The starting design was an 84-residue minibinder set against RsfS, the bacterial ribosomal silencing factor. Every structure and binding effect described here was computed, and none was measured.

Target sequence: MNLNTELQPQSEERTEALPKPIIDVKDLEQQIAGKKAALICQSADEIKALDITILDVRAQTILTDYFIIATGTSNTHIQSIAGHVLDILRDNGIRARSDGNADSYWVVLDYGDVMLHVQSEETREFYDLERLWAEAKISAWPSAPEEVKEEPVRRGLFSRPARDE

Starting binder: MKLRDDDFRALLRVIFRKLSYLKKSGRLSDEKLEKLGADAKRIVNHIYDRMGGDPDTLASIYSTFDELAKEFGDDDLRRLFDDL

Modelled complex:
């Protein structure tokens, strides 16, 4: 009960609407690890992962080239995101060393030069891995502008070559 | 705030496994292995600090690394975190 619309000048969602620049996918894909990162981000986006964020840590650590952090809305959604990423990358010949801890709100997939973290919003805010890497170049994956493509044309046969190209 | 220890343990397992894999690959010089360990400690310290830096959290970290060291047979990696 609390919601009064009168004057509540606080609490804005500044933390949710982070002002991250949108990644330039063509530039990212000039690196082999960047192509893998883009495929991971695209795969997560297909299952509606939220706030997909790429941290370019090549200048900060040798643990990996990119961290990708994405948010799922429930444990089931987190598992679906991770599973889809695993399936798509395997179909492209790319295997994770793995470790999707399935009974948690945080799954980590290690692909060597790219590490994916799929977290609930609460877990993501609490552990705040983006702050750990605040000196890295941090970018957002663009949300697909589905309305622009009018896909509802009904799935008619208007094939939309989303995949791949 | 009640943190889920399982989430933290999952991250520690991924980090430890990645370090063990890179170390056993034989491709990193001793200097790069030391730098890799420092980077891994930076992640672990960040999470430890977010969890409040309390002794129960530290004990959980050490318990997890002891289990992983036995699983991977790599006590040297576990010792990288002795001075958290």
């Amino acid at each position: 009960m609390n919601l009064n619309t009168e004057l509540q000048p606080q609490s804005e969602e500044r933390t949710e609407a982070l002002p991250k620049p949108i990644i330039d996918v063509k530039d990212l894909e000039q690196q082999i690890a960047g192509k893998k990162a883009a495929l991971i981000c695209q795969s997560a986006d297909e299952i509606k992962a939220l706030d997909i964020t790429i941290l370019d840590v090549r200048a900060q650590t040798i643990l990996t080239d990119y961290f990708i952090i994405a948010t799922g809305t429930s444990n089931t959604h987190i598992q679906s995101i991770a599973g889809h990423v695993l399936d798509i990358l395997r179909d492209n010949g790319i295997r994770a060393r793995s470790d999707g801890n399935a009974d948690s709100y945080w799954v980590v997939l290690d692909y060597g030069d790219v590490m994916l973290h799929v977290q609930s919003e609460e877990t993501r805010e609490f552990y705040d891995l983006e702050r750990l890497w605040a000196e890295a170049k941090i970018s957002a994956w663009p949300s697909a502008p589905e309305e622009v493509k009018e896909e509802p044309v009904r799935r008619g046969l208007f094939s939309r070559p989303a995949r791949d190209e | 705030m009640k943190l889920r220890d399982d989430d933290f343990r999952a991250l520690l397992r991924v980090i430890f496994r990645k370090l063990s894999y890179l170390k056993k690959s034989g491709r990193l010089s001793d200097e790069k292995l030391e730098k890799l360990g420092a980077d891994a400690k930076r992640i672990v310290n960040h999470i430890y600090d977010r969890m409040g830096g309390d002794p129960d959290t530290l004990a959980s970290i050490y318990s997890t690394f002891d289990e992983l060291a036995k699983e991977f047979g790599d006590d040297d990696l576990r010792r990288l975190f002795d001075d958290l």

The binder's first helix lay across the target's strands, with L11 on target W106, V14 on V108, and R17 and K18 forming salt bridges to D99 and D110. Its second helix ran from the target's T61–L63 loop to a hydrophobic patch of F126, Y127, L132 and W133. The binder's N-terminal loop also reached F126.

## Candidate 1: L19W and K35R

Binder L19, in helix 1, had no steady target contact, and K35, in helix 2, only grazed target I62. With both mutations in place, predicted binding matched the template, meaning the best design so far. W19 stayed clear of the target and R35 merely brushed A59, Q60 and T61, so both positions looked peripheral.

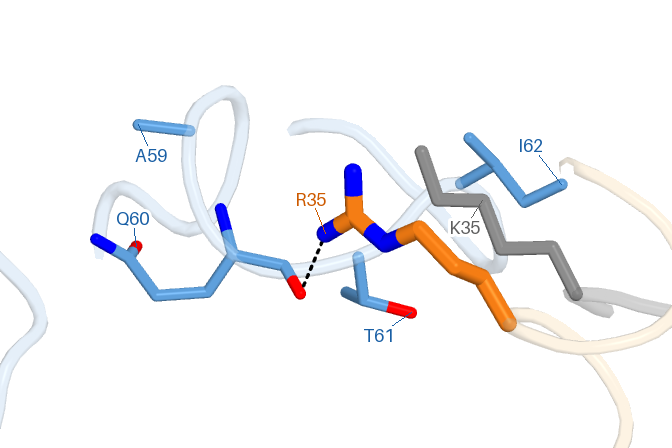
K35R beside target A59, Q60, T61 and I62, with the old side chain gray, the new one orange and target residues blue. Here and below, any dashes link polar atoms that lie close in one sampled model; a bond that most other predictions lack is treated as absent in the text.

## Candidate 2: K18N

Binder K18 formed a salt bridge with target D110, hydrogen bonded to the L63 and G112 backbones, and leaned on L63 and M115. The computed verdict on K18N was neutral. The shorter, uncharged asparagine hardly reached L63, D110 or M115, so the lysine's network was apparently dispensable in this template.

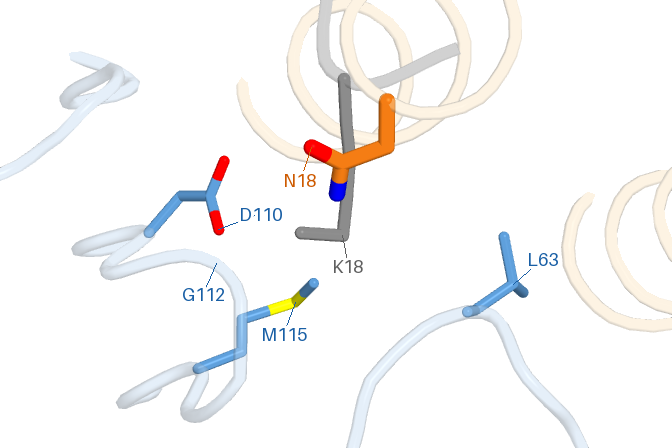
K18N with target L63, D110, G112 and M115.

## Candidate 3: V14Y

Binder V14 rested on target D99 and V108. Benchmarked against the template, V14Y ranked about equally for predicted binding. The tyrosine kept V108 and traded D99 for D110 and M115, suggesting there was room for a ring but little reward for it.

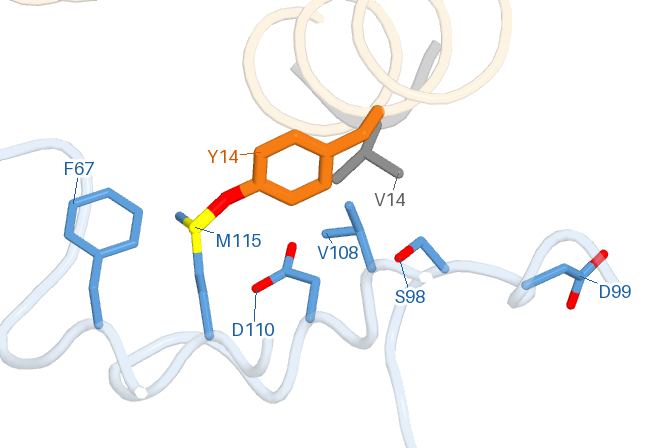
V14Y among target D99, V108, D110 and M115.

## Candidate 4: L36F and I47L

In binder helix 2, L36 sat against target I62 and L63, and I47 against W106 and Y127. The pair made no real difference to modelled binding. F36 kept the same partners, while L47 lost W106 and binder M51 lost Y127. Both swaps preserved hydrophobic character, which may be why they were tolerated.

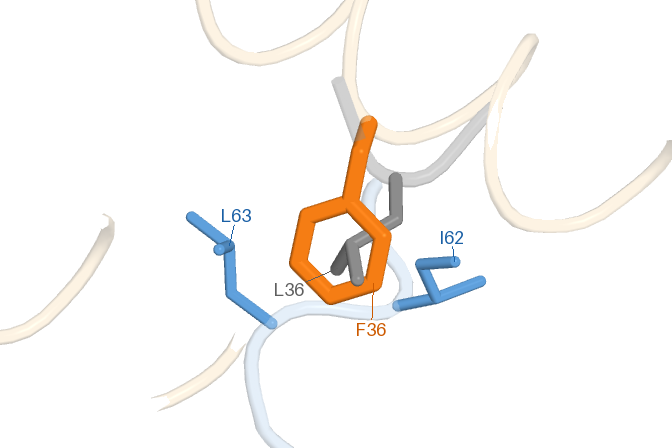
L36F against target I62 and L63.

## Candidate 5: L3T and K18E

These mutations replaced binder L3, which touched target F126, and K18, the partner of D110. Assessed together, they were predicted to perform like the template. T3 let go of the target, though binder R4 moved onto F126. E18 sat near the like-charged D110 but formed a salt bridge with target R97, which may have offset the repulsion.

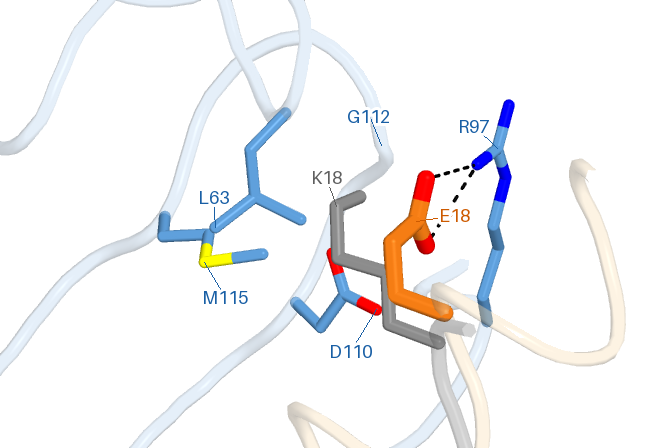
K18E with target L63, R97, D110 and M115.

## Candidate 6: M1V and V14Y

Binder M1 lay on target F126, and V14 on D99 and V108. With M1V and V14Y in place, expected binding stayed level with the template. V1 scarcely reached F126, and Y14 again covered V108, D110 and M115. Since V14Y was also neutral alone, the methionine's contact probably mattered little.

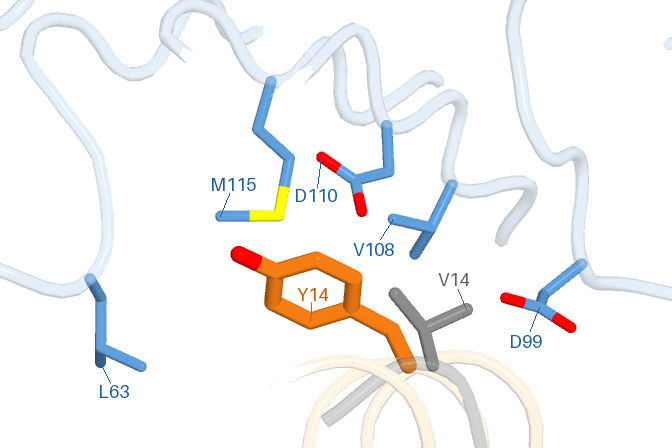
V14Y near target D99, V108, D110 and M115.

## Candidate 7: K35A

Binder K35 had only a glancing contact with target I62. For K35A, the predicted effect was neutral. Alanine made no steady contact, and binder D39 and R42 each lost an interaction without evident cost. Lysine, arginine and alanine had all fared alike here, as fits a position on the rim.

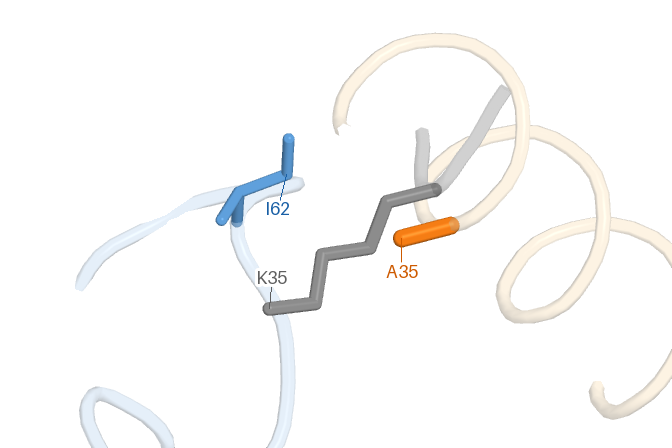
K35A beside target I62.

## Candidate 8: D39S and R42K

Binder D39 hydrogen bonded to target T61 and the I62 backbone and touched L63. One turn along, R42 lay on L132 and W133 and hydrogen bonded to the L132 backbone. Compared with the template, this variant ranked higher for predicted binding and became the new template.

S39 only skimmed Q60 and T61, and K42 kept just its packing on L132, so the contacts did not explain the gain. Removing a carboxylate from beside a largely hydrophobic loop may have helped, but neither mutation was tried alone.

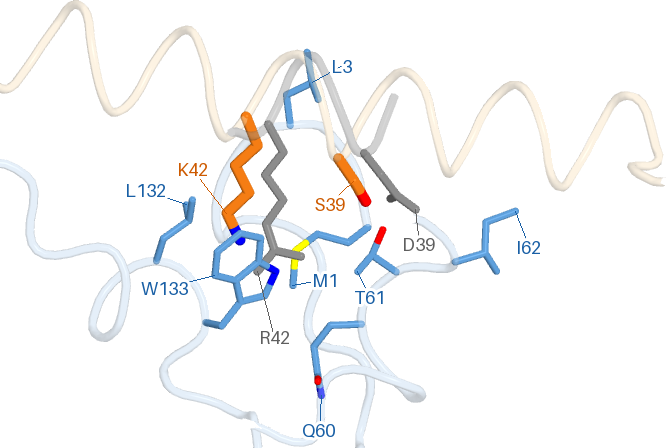
D39S and R42K with target Q60, T61, I62, L132 and W133.

## Candidate 9: A10L and R50F

Binder A10 hovered over target D99, G100, W106 and V108. R50 lay along F126 and Y127 and hydrogen bonded to the F126 backbone. Together, the mutations hurt predicted binding badly. L10 pressed on D99, while F50 kept both aromatic neighbors but could not donate the hydrogen bond, and binder M51 lost Y127. Either the missing bond or a greasy side chain against an aspartate could have been responsible.

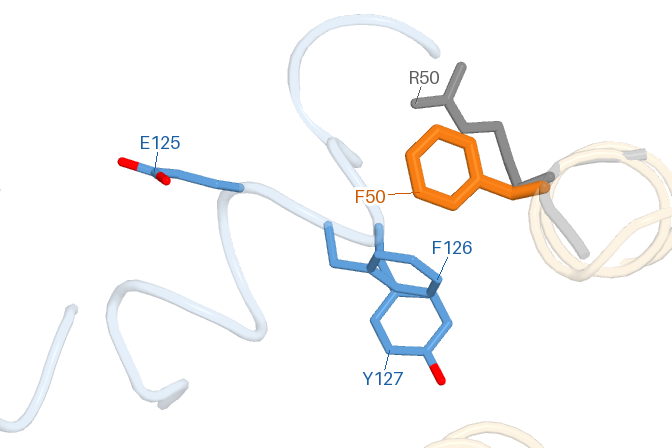
R50F by target E125, F126 and Y127, with the old binder laid onto the new pose.

## Candidate 10: K18N and S39T

Binder K18 still paired with target D110, and S39 lightly touched Q60 and T61. Assessed as a pair, the mutations fell far below the template in modelled binding. Yet N18 hydrogen bonded to R97 and D110, and T39 hydrogen bonded to T61 and nestled against L63.

K18N had been neutral earlier, which cast suspicion on the branched threonine. The template had changed since then, however, so the lysine may also have become more important.

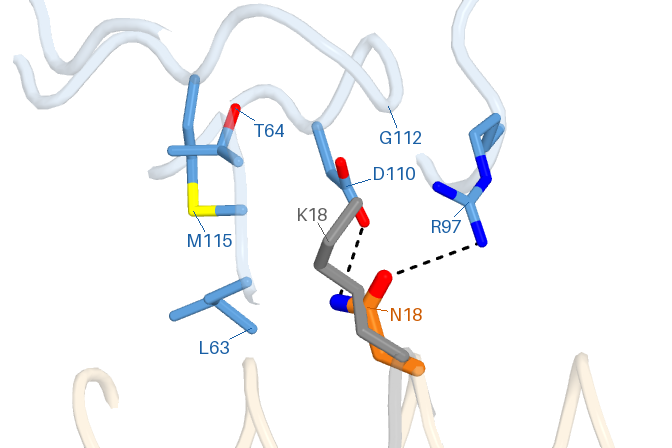
K18N with target L63, R97, D110 and M115.

## Candidate 11: F8R

Binder F8, early in helix 1, rested on target W106. With F8R in place, the binder was predicted to match the template. The arginine lay against Y127 instead, while binder R4 gained a hydrogen bond to the D103 backbone and D7 met Y105. Those additions may have made up for the lost aromatic contact.

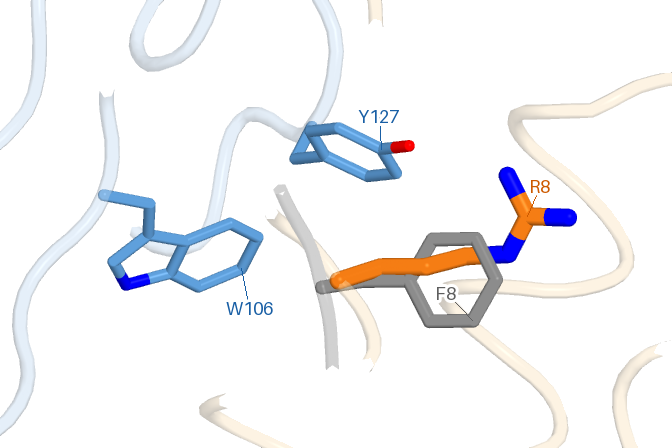
F8R with target W106 and Y127.

## Candidate 12: R4G and I47M

In this template's model, binder R4 had no steady partner and I47 touched target Y127. The computed verdict on the pair was unfavorable. The G4 backbone hydrogen bonded to Y127 and M47 reached both W106 and Y127, but binder M51 lost F126. Glycine may have loosened the N-terminal loop, or methionine may have disturbed the packing around the aromatic patch.

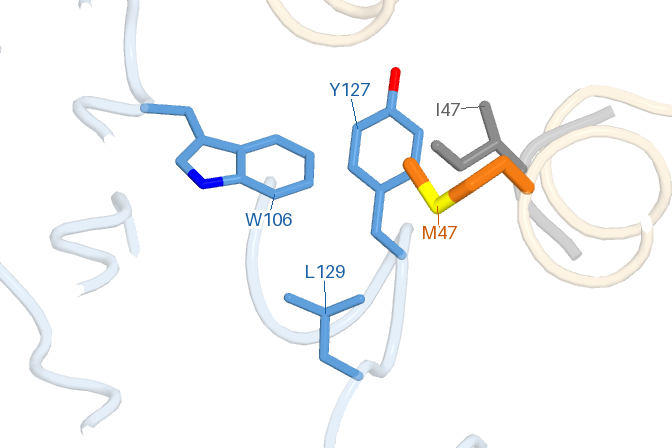
I47M with target W106, Y127 and L129.

## Candidate 13: V14S

Binder V14 now contacted target D99, V108 and D110. Benchmarked against the template, V14S ranked higher for predicted binding, and it joined D39S and R42K in the new template. Serine touched only V108. A small polar group plausibly suited a spot flanked by two aspartates better than valine did, whereas the bulky tyrosine had brought no gain in the starting design.

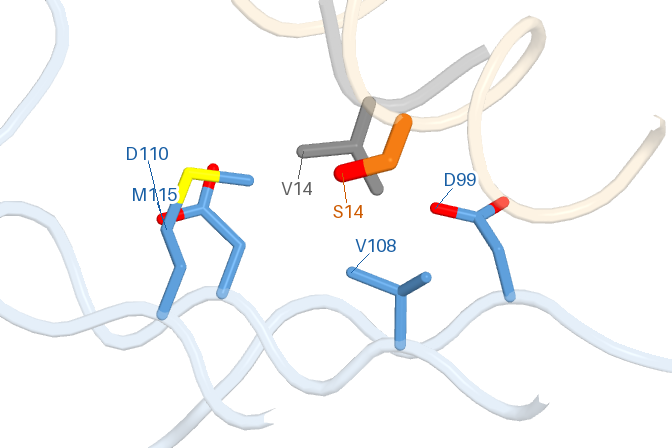
V14S among target D99, V108, D110 and M115.

## Candidate 14: L3F

Binder L3 leaned on target F126 from the N-terminal loop. L3F weakened predicted binding, even though the ring spread across E122, T123, F126 and Y127. Binder R17 also ended up near the like-charged target R97. Since threonine had been tolerated here in an earlier pair, excess bulk seemed the likelier problem than any strict need for leucine.

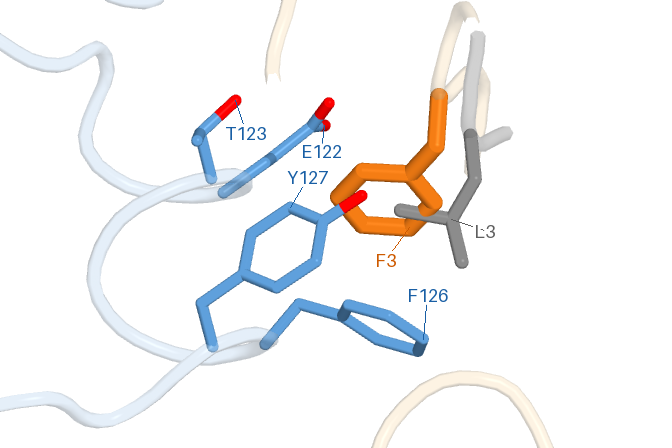
L3F against target E122, T123, F126 and Y127.

## Candidate 15: R4K and D75E

Binder R4 now hydrogen bonded to the target's D103 backbone and lay on Y105, while D75, in helix 4, had no steady target contact. Assessed together, the mutations outperformed the template in predicted binding, and both were carried forward. K4 kept Y105 and formed a salt bridge with D103, and E75 stayed off the interface. The new charge pair was the more obvious explanation, though R4K was never isolated.

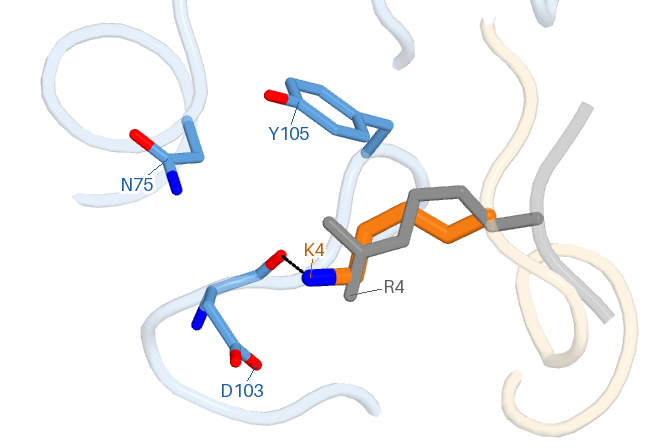
R4K with target N75, D103 and Y105.

## Candidate 16: L19H and H46F

Binder L19 just grazed target L63. H46 hydrogen bonded to the Y127 and D128 backbones and rested on L132. With both mutations in place, modelled binding dropped far below the template. H19 made no steady contact, and F46 touched D128, L129, R131 and L132 without forming hydrogen bonds. The binder's N-terminal end also lost contacts with T123 and Y105.

Position 19 had tolerated tryptophan, so losing the histidine's backbone bonds was the likelier cause, although the pairing left that unproven.

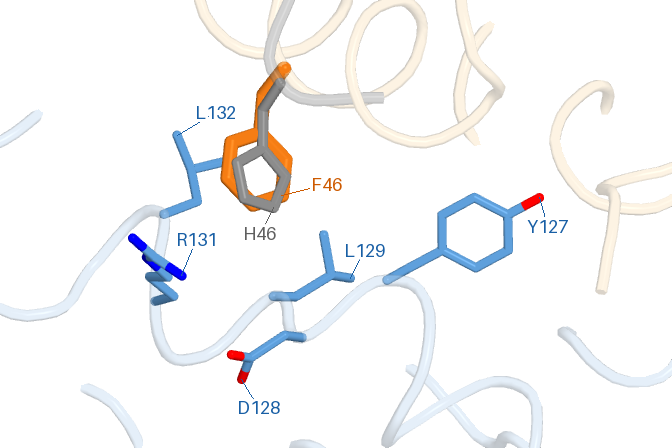
H46F with target Y127, D128, L129, R131 and L132.

## The final design and what the target wants

The best design was candidate 15, carrying R4K, V14S, D39S, R42K and D75E. Its predicted binding was far better than the starting design's, and its interface was modelled with confidence.

Final binder: MKLKDDDFRALLRSIFRKLSYLKKSGRLSDEKLEKLGASAKKIVNHIYDRMGGDPDTLASIYSTFDELAKEFGDEDLRRLFDDL

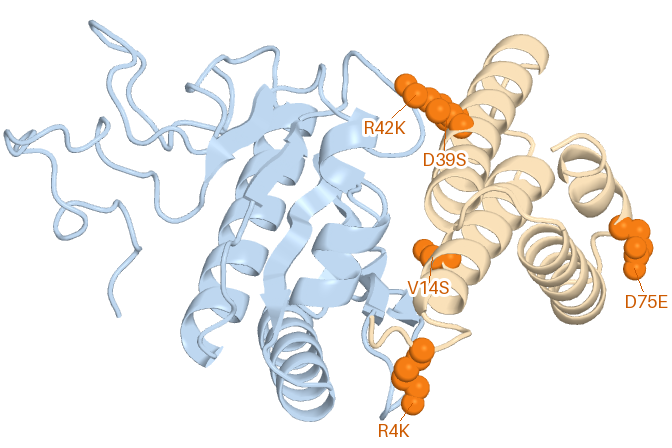
The final complex, with the target pale blue, the binder pale orange and the side chains that differ from the start as orange spheres.

The predictions favored hydrophobic side chains over the target's nonpolar patches: binder L11 and I47 on W106, L36 on I62 and L63, I43 on L132 and W133, and M51 on F126 and Y127. Beside these, they favored keeping H46 and R50, which hydrogen bonded to the target backbone from F126 to D128. Both candidates that put phenylalanine at one of those positions fared much worse, though each carried a second mutation.

Elsewhere, the models preferred serine at binder position 14, between the target's aspartates, serine at 39 together with lysine at 42, and a lysine at 4 within reach of target D103. Binder R13, R17 and K18 complemented target D99 and D110, although position 18 was forgiving in the starting design, as were 1 and 35.

The predictions argued against phenylalanine at 3 and against the pairs A10L with R50F, K18N with S39T, R4G with I47M, and L19H with H46F. Touching more of this target was a poor guide to predicted binding, and matching each side chain's size and polarity to its surroundings appeared to matter more.